Target, a HicB family protein from Eubacterium: MDNTEKLTYAYPAVFTLKSEDNITFGFPDLGVEDIPIKAADLPRAFDIAAEVLGRWINECFILEKPLPEPTTLENLNLTPDQKGLWIEIIEA

Starting design, an 87-residue minibinder: MSEREKREARRLLRNSKETYKRMFGPPPDFFEMAVEMDVEDEEALEEVLEAIDRELKNPKLPPMNRAYIKGFKKSVEEILEMVRRSN

The predicted pose of the binder on its target:
Amino acid sequence: MDNTEKLTYAYPAVFTLKSEDNITFGFPDLGVEDIPIKAADLPRAFDIAAEVLGRWINECFILEKPLPEPTTLENLNLTPDQKGLWIEIIEA
Amino acid sequence: MSEREKREARRLLRNSKETYKRMFGPPPDFFEMAVEMDVEDEEALEEVLEAIDRELKNPKLPPMNRAYIKGFKKSVEEILEMVRRSN
Repeated sequence: MDNTEKLTYAYPAVFTLKSEDNITFGFPDLGVEDIPIKAADLPRAFDIAAEVLGRWINECFILEKPLPEPTTLENLNLTPDQKGLWIEIIEA
Repeated sequence: MSEREKREARRLLRNSKETYKRMFGPPPDFFEMAVEMDVEDEEALEEVLEAIDRELKNPKLPPMNRAYIKGFKKSVEEILEMVRRSN
């Protein structure tokens, strides 16, 4: 069969402070942007972003779309209003 | 507080510390205080809130860190309210 049955996927999420209480995140490699997140939910940012990534990857699988190569956190050109978070998920 | 509420509070506090560390680097000491305390200890909760307020007075705190810490403060305040309501 194959040895990829339990695959690891990882992409950088970028969180942007738009204004005092307006934070968004996205995945630049996936063309996903401007997903709102409340400041009070930032402690769950990893879980929230991982859920979004999982849904995107599942959609790619269903539609037979190739997954783009991830940009590393080091290679992101972040502004002072942005922070990167490396999101990893494992297919169950 | 119910056992469910206590478990949820502990998980929130742990996740808050870990996410801060991943996003910004070494967290301020009040994150560890919050993770190690008894979530029903009103005095400990108030001590954590005082430490948070001291950090928020730092004019050099970067804006995203400030937004995160303000959100954390709100979470701790909600836990304290639950404790006070149970007493």

The site spans helices, strands and loops of the target. Ala39, Ala40, Leu42, Pro43 and Phe46 form a largely nonpolar stretch, with Arg44 and Asp47 alongside, while the strands contribute Phe15, Leu17, Ile23, Lys83, Leu85 and Glu88.

The binder meets this surface with its first and fourth helices, including Arg22, Met23 and Phe24 in the first and Met64 and Tyr68 in the fourth. All structures and binding changes here come from a computational model judging predicted interfaces, and none is measured. Each design makes one substitution in the baseline, the best sequence up to that point.

## Design 1: p.Tyr68Phe

Scored p.Tyr68Phe. Predicted verdict: a large gain. In the binder's fourth helix, either ring rests against the target's Leu42 and Pro43. Those side chains offer a hydroxyl no hydrogen bond, so removing it probably gives a better nonpolar match. Elsewhere, binder Pro63 gains contact with target Leu17, while binder Ser16 leaves target Pro43 and a salt bridge from binder Lys70 to target Glu20 disappears. Phe68 enters the baseline.

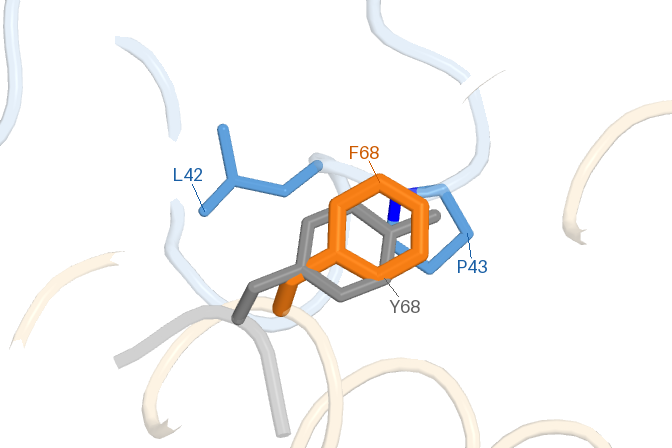
Close-up of p.Tyr68Phe beside target Leu42 and Pro43, with the old side chain in gray, the new one in orange and target residues in blue. These views use one predicted model apiece and draw its polar contacts as dashes; the text counts only contacts that most of the models share.

## Design 2: p.Phe24Asp

Taken on its own, p.Phe24Asp appears to strongly disfavor predicted binding. Phe24, in the binder's first helix, lies against the target's Lys83. Aspartate forms a salt bridge with that lysine instead, and binder Pro63 loses target Leu17. Lysine has a long hydrocarbon stem, and covering it with a ring may be worth more than pairing with its charge. Phe24 stays.

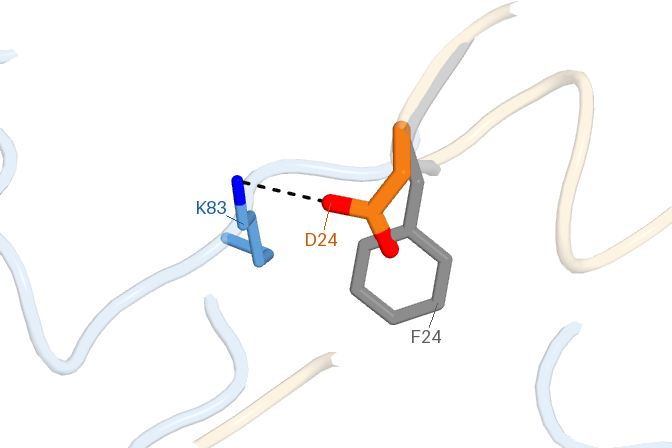
The p.Phe24Asp substitution with target Lys83.

## Design 3: p.Phe24Tyr

If p.Phe24Tyr is tested, it should come out far behind the baseline. Tyrosine preserves the contact with target Lys83, though binder Pro63 again loses target Leu17. The added hydroxyl may be poorly accommodated, but the contacts do not account for so large a drop. The substitution is dropped.

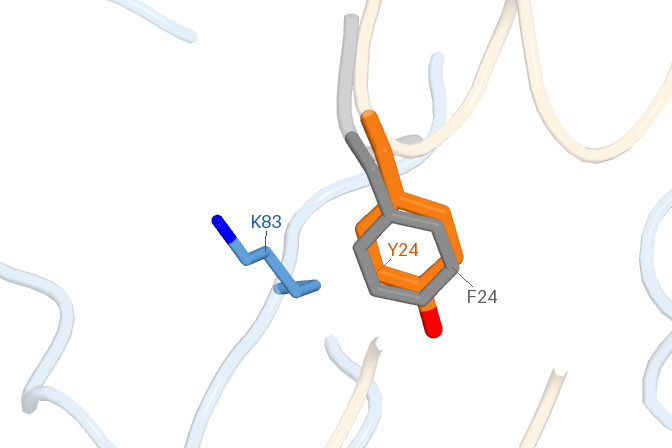
The p.Phe24Tyr substitution next to target Lys83.

## Design 4: p.Ala67Ile

For p.Ala67Ile, the computed call is better. Alanine in the binder's fourth helix only grazes the target's Ile23, Ala39 and Leu42, whereas isoleucine settles against them. The larger branched side chain probably fills a nonpolar hollow that a methyl group leaves open. Binder Pro63 loses target Leu17 here too, so that contact seems dispensable. The baseline now carries Ile67 and Phe68.

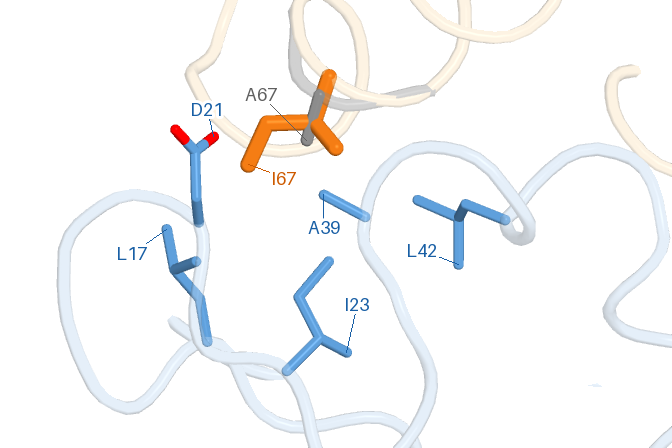
The p.Ala67Ile substitution among target Leu17, Asp21, Ile23, Ala39 and Leu42.

## Design 5: p.Gly71Ile

Comparing p.Gly71Ile with the baseline on predicted binding gives a wide advantage to the baseline. Gly71, a helical turn beyond Ile67, sits at the edge of contact with target Ala40 and Pro43. Isoleucine presses against these residues and reaches Ala39 and Leu42.

The binder's Thr19 gains a hydrogen bond to the target's Pro43 backbone, and its Arg22 meets Phe46, but its Met64 loses Phe15 and its Ile67 loses Ala39. Bulk at this close approach may push the helix out of position. Gly71 stays.

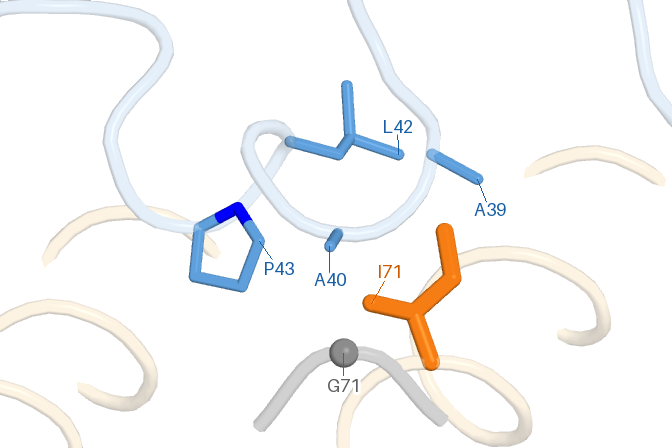
The p.Gly71Ile substitution with target Ala39, Ala40, Leu42 and Pro43.

## Design 6: p.Met64Gly

Scored p.Met64Gly. Predicted verdict: a large loss. Met64 extends from the binder's fourth helix to the target's Phe15, Leu17 and Lys83, and glycine retains only a faint touch on Leu17. Binder Ile67 trades target Ala39 for Leu17, and binder Phe68 loses target Pro43. New contacts from the binder's Ser16 and Arg22 do not compensate. Methionine's long nonpolar chain probably anchors this helix, and it is retained.

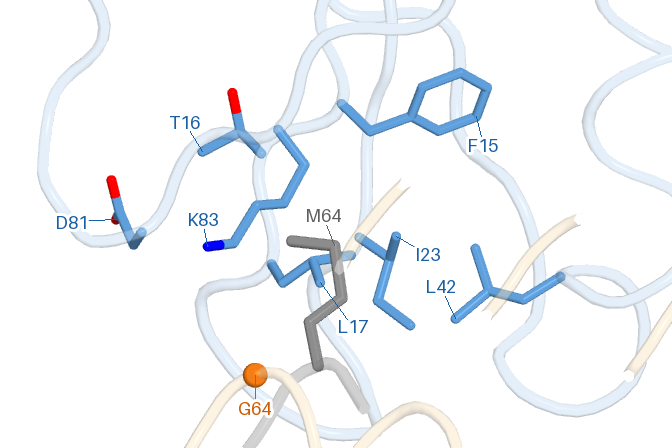
The p.Met64Gly substitution with nearby target residues including Phe15, Leu17 and Lys83.

## Design 7: p.Ser16Trp

On its own, p.Ser16Trp is predicted to weigh heavily against binding. Serine in the binder's first helix just brushes target Pro43, while tryptophan covers Leu42 and Pro43. The binder's Leu12, Asn15 and Thr19 also engage Pro43, but its Phe68 loses that proline and its Ile67 loses target Ala39. The bulky ring may compete for surface that the fourth helix already covers well. Ser16 stays.

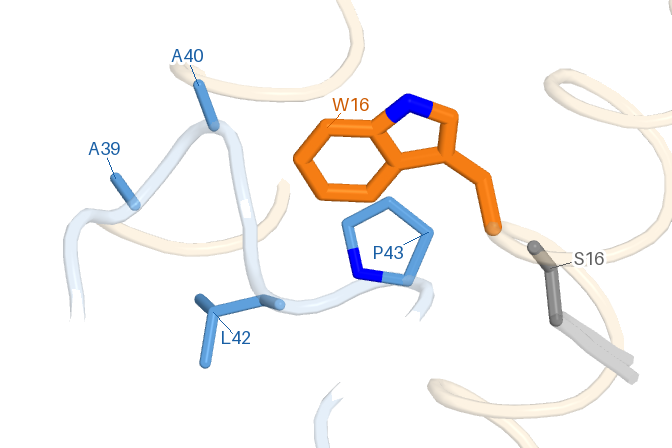
The p.Ser16Trp substitution near target Ala39, Ala40, Leu42 and Pro43.

## Design 8: p.Phe72Tyr

If p.Phe72Tyr is tested, it should finish about level with the baseline. Both rings, in the binder's fourth helix, make only glancing contact with target Pro43, and no other contact changes. A hydroxyl is probably tolerated because this position lies at the rim of the interface. The baseline keeps Phe72.

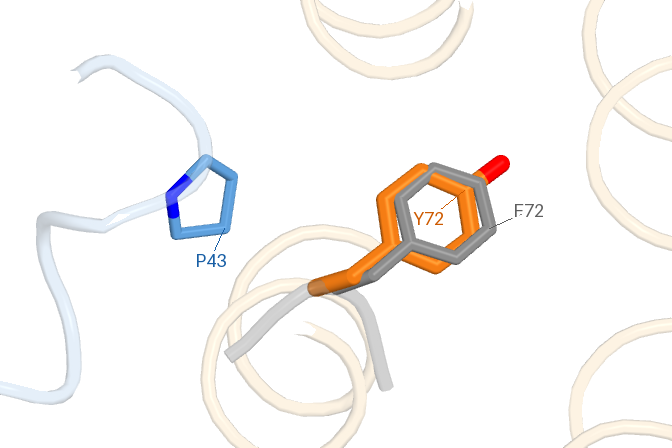
The p.Phe72Tyr substitution with target Pro43.

## Design 9: p.Gly71Asp

For p.Gly71Asp, the computed call is much worse. Where glycine skims the target's Ala40 and Pro43, aspartate lies against Ala40, whose methyl group cannot offset a charge. The binder's Thr19 and Arg22 gain contacts with target Pro43 and Phe46, respectively. However, binder Met23 loses target Phe15 and Lys83, and binder Met64 also loses Lys83. As with isoleucine, simply adding a side chain may disturb the fit. Glycine is kept.

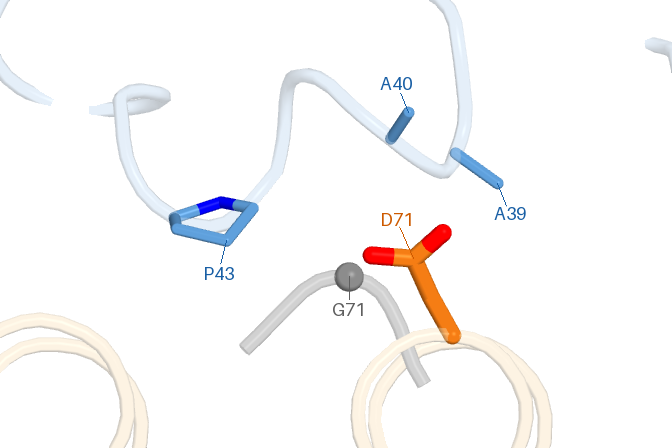
The p.Gly71Asp substitution beside target Ala39, Ala40 and Pro43.

## Design 10: p.Phe24Asn

Between p.Phe24Asn and the baseline, predicted binding favors the baseline by a wide margin. Asparagine hardly reaches target Lys83, which the ring covers, and the neighboring binder Met23 loses target Leu85. The binder's Ser16, Arg22 and Ile67 pick up contacts without rescuing the design. Together with aspartate and tyrosine, this suggests that position 24 needs a wholly nonpolar side chain. Phe24 remains.

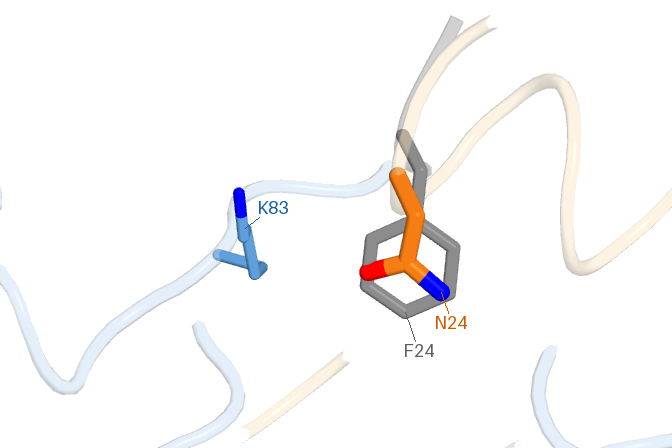
The p.Phe24Asn substitution alongside target Lys83.

## Design 11: p.Thr19Leu

Scored p.Thr19Leu. Predicted verdict: a large loss. Thr19, in the binder's first helix, lightly touches the target's Leu42, Pro43, Ala45, Phe46 and Leu85. Leucine makes firmer contact with Pro43, Ala45 and Leu85, but binder Met23 loses target Lys83. The chemistry looks suitable, and the contacts leave the size of the loss unexplained, although crowding is possible. Thr19 stays.

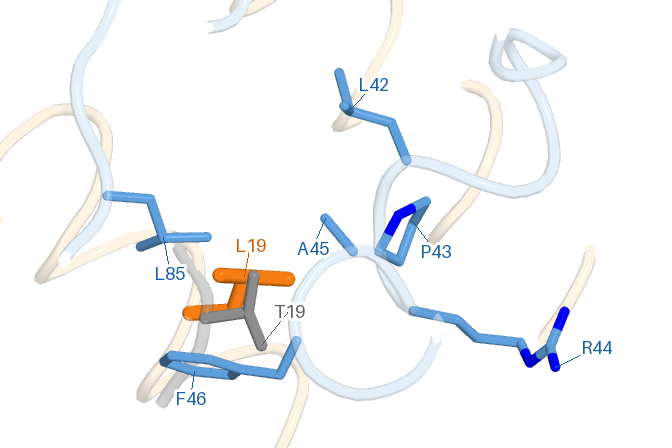
The p.Thr19Leu substitution with target residues including Pro43, Ala45 and Leu85.

## Design 12: p.Met64Val

Taken alone, p.Met64Val appears to strongly disfavor binding in the model. Valine keeps target Leu17 and meets Asp81, but gives up Phe15 and Lys83. As with glycine, binder Ile67 moves from target Ala39 to Leu17, and binder Phe68 loses target Pro43, which the binder's Leu12 and Ser16 now contact. Being nonpolar seems insufficient here without methionine's reach, so Met64 is kept.

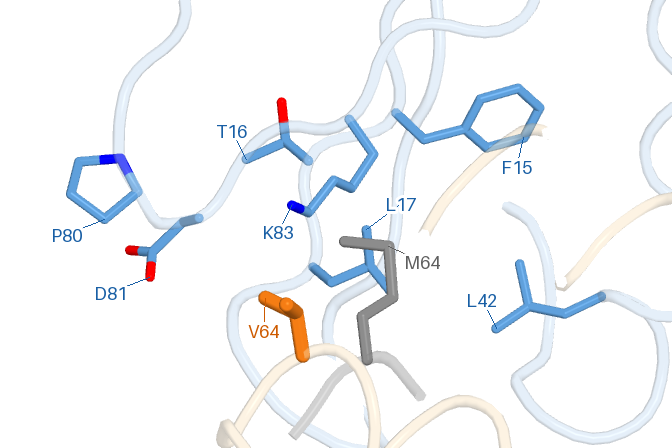
The p.Met64Val substitution with target residues including Phe15, Leu17, Asp81 and Lys83.

## Design 13: p.Arg22Thr

If p.Arg22Thr is tested, it should fall far short of the baseline. Arg22, in the binder's first helix, lies along target Leu85 and forms a salt bridge with Glu88. Threonine keeps Leu85 and adds Phe46, but lacks the bridge.

The binder's Ser16 and Thr19 engage target Pro43, and its Met23 makes a backbone hydrogen bond to Lys83. Meanwhile its Met64, Ile67 and Phe68 lose target Phe15, Ala39 and Pro43, respectively. This loosening of the fourth helix may explain the drop. Arg22 stays.

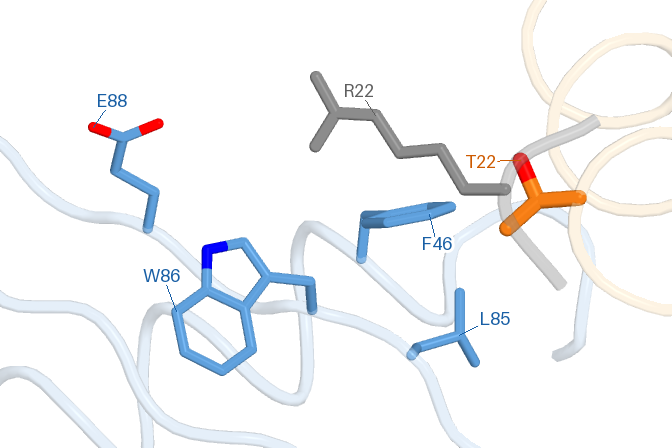
The p.Arg22Thr substitution with target Phe46, Leu85, Trp86 and Glu88.

## Design 14: p.Glu36Leu

For p.Glu36Leu, the computed call is little or no difference. Position 36 is in the binder's second helix, and neither glutamate nor leucine makes lasting contact with the target. That probably explains why exchanging a charge for a nonpolar group matters so little. The baseline is unchanged.

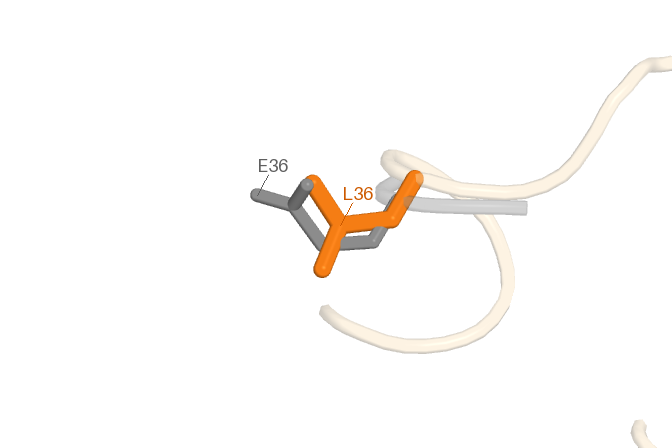
The p.Glu36Leu substitution, with no target residue close enough to be drawn.

## Design 15: p.Gly71Phe

Setting p.Gly71Phe against the baseline, the predicted binding advantage goes to the baseline by far. The ring spreads over the target's Ala39, Ala40 and Pro43, well beyond glycine's slight contact, and binder Met23 gains target Leu42. No contact is lost, so the contacts alone do not explain the result. With branched, charged and aromatic replacements all faring poorly, a lack of room is the simplest inference. Gly71 remains.

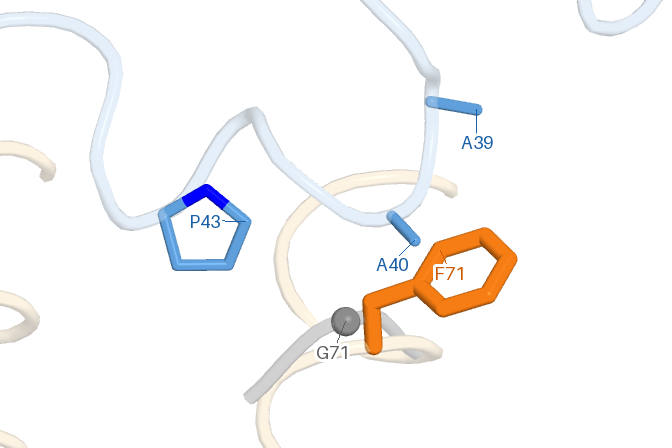
The p.Gly71Phe substitution with target Ala39, Ala40 and Pro43.

## Design 16: p.Arg22Asn

Scored p.Arg22Asn. Predicted verdict: roughly neutral. Asparagine gives up arginine's salt bridge to target Glu88 and only grazes Gly84 and Leu85, while the rest of the interface holds. The bridge therefore seems to contribute little, and threonine's poor showing more likely reflects its wider disruption. The baseline keeps Arg22.

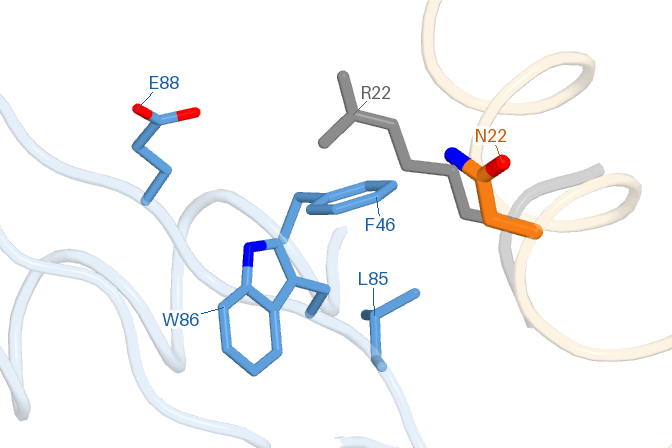
The p.Arg22Asn substitution near target Phe46, Leu85, Trp86 and Glu88.

## Design 17: p.Asn15Asp

By itself, p.Asn15Asp appears to disfavor predicted binding. Asn15, in the binder's first helix, sits just within reach of the target's Pro43 and Asp47. Aspartate has nearly the same shape but puts a negative charge close to Asp47, so repulsion is the likely cause. Asn15 stays.

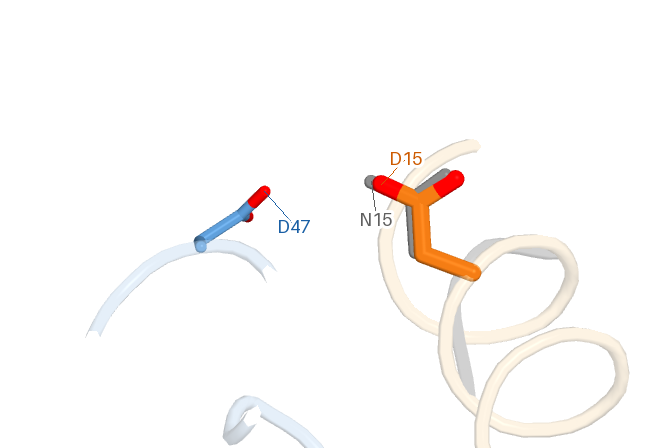
The p.Asn15Asp substitution next to target Asp47.

## What the target wants

The best design overall is design 4, which carries p.Ala67Ile and p.Tyr68Phe. It is predicted to bind far better than the starting design, and its interface is modelled with confidence.

Final sequence: MSEREKREARRLLRNSKETYKRMFGPPPDFFEMAVEMDVEDEEALEEVLEAIDRELKNPKLPPMNRIFIKGFKKSVEEILEMVRRSN

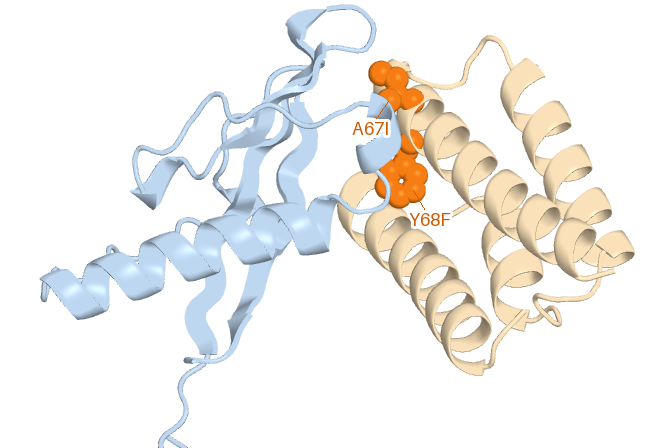
The whole final complex, with the target in pale blue, the binder in pale orange and the side chains that differ from the start as orange spheres.

The predictions favor a closely fitted nonpolar face on the binder's fourth helix. Position 64 needs a long chain like methionine to reach target Phe15, Leu17 and Lys83. Position 67 does better with isoleucine against target Ile23, Ala39 and Leu42, and position 68 with phenylalanine against Leu42 and Pro43.

In the first helix, the predictions favor keeping Phe24 on target Lys83, and even tyrosine is a poor replacement. Binder Met23 contacts target Phe15, Lys83 and Leu85, and binder Leu12 contacts Arg44, though neither is varied. Position 22 accepts arginine or asparagine but not threonine, so its salt bridge looks optional.

The predictions argue against replacing the binder's Gly71, adding bulk at its Ser16 or Thr19, shortening its Met64, or placing a negative charge near target Asp47. Added contacts are no guarantee of better predicted binding, especially when they come at the expense of those made by the binder's Met23, Met64, Ile67 and Phe68.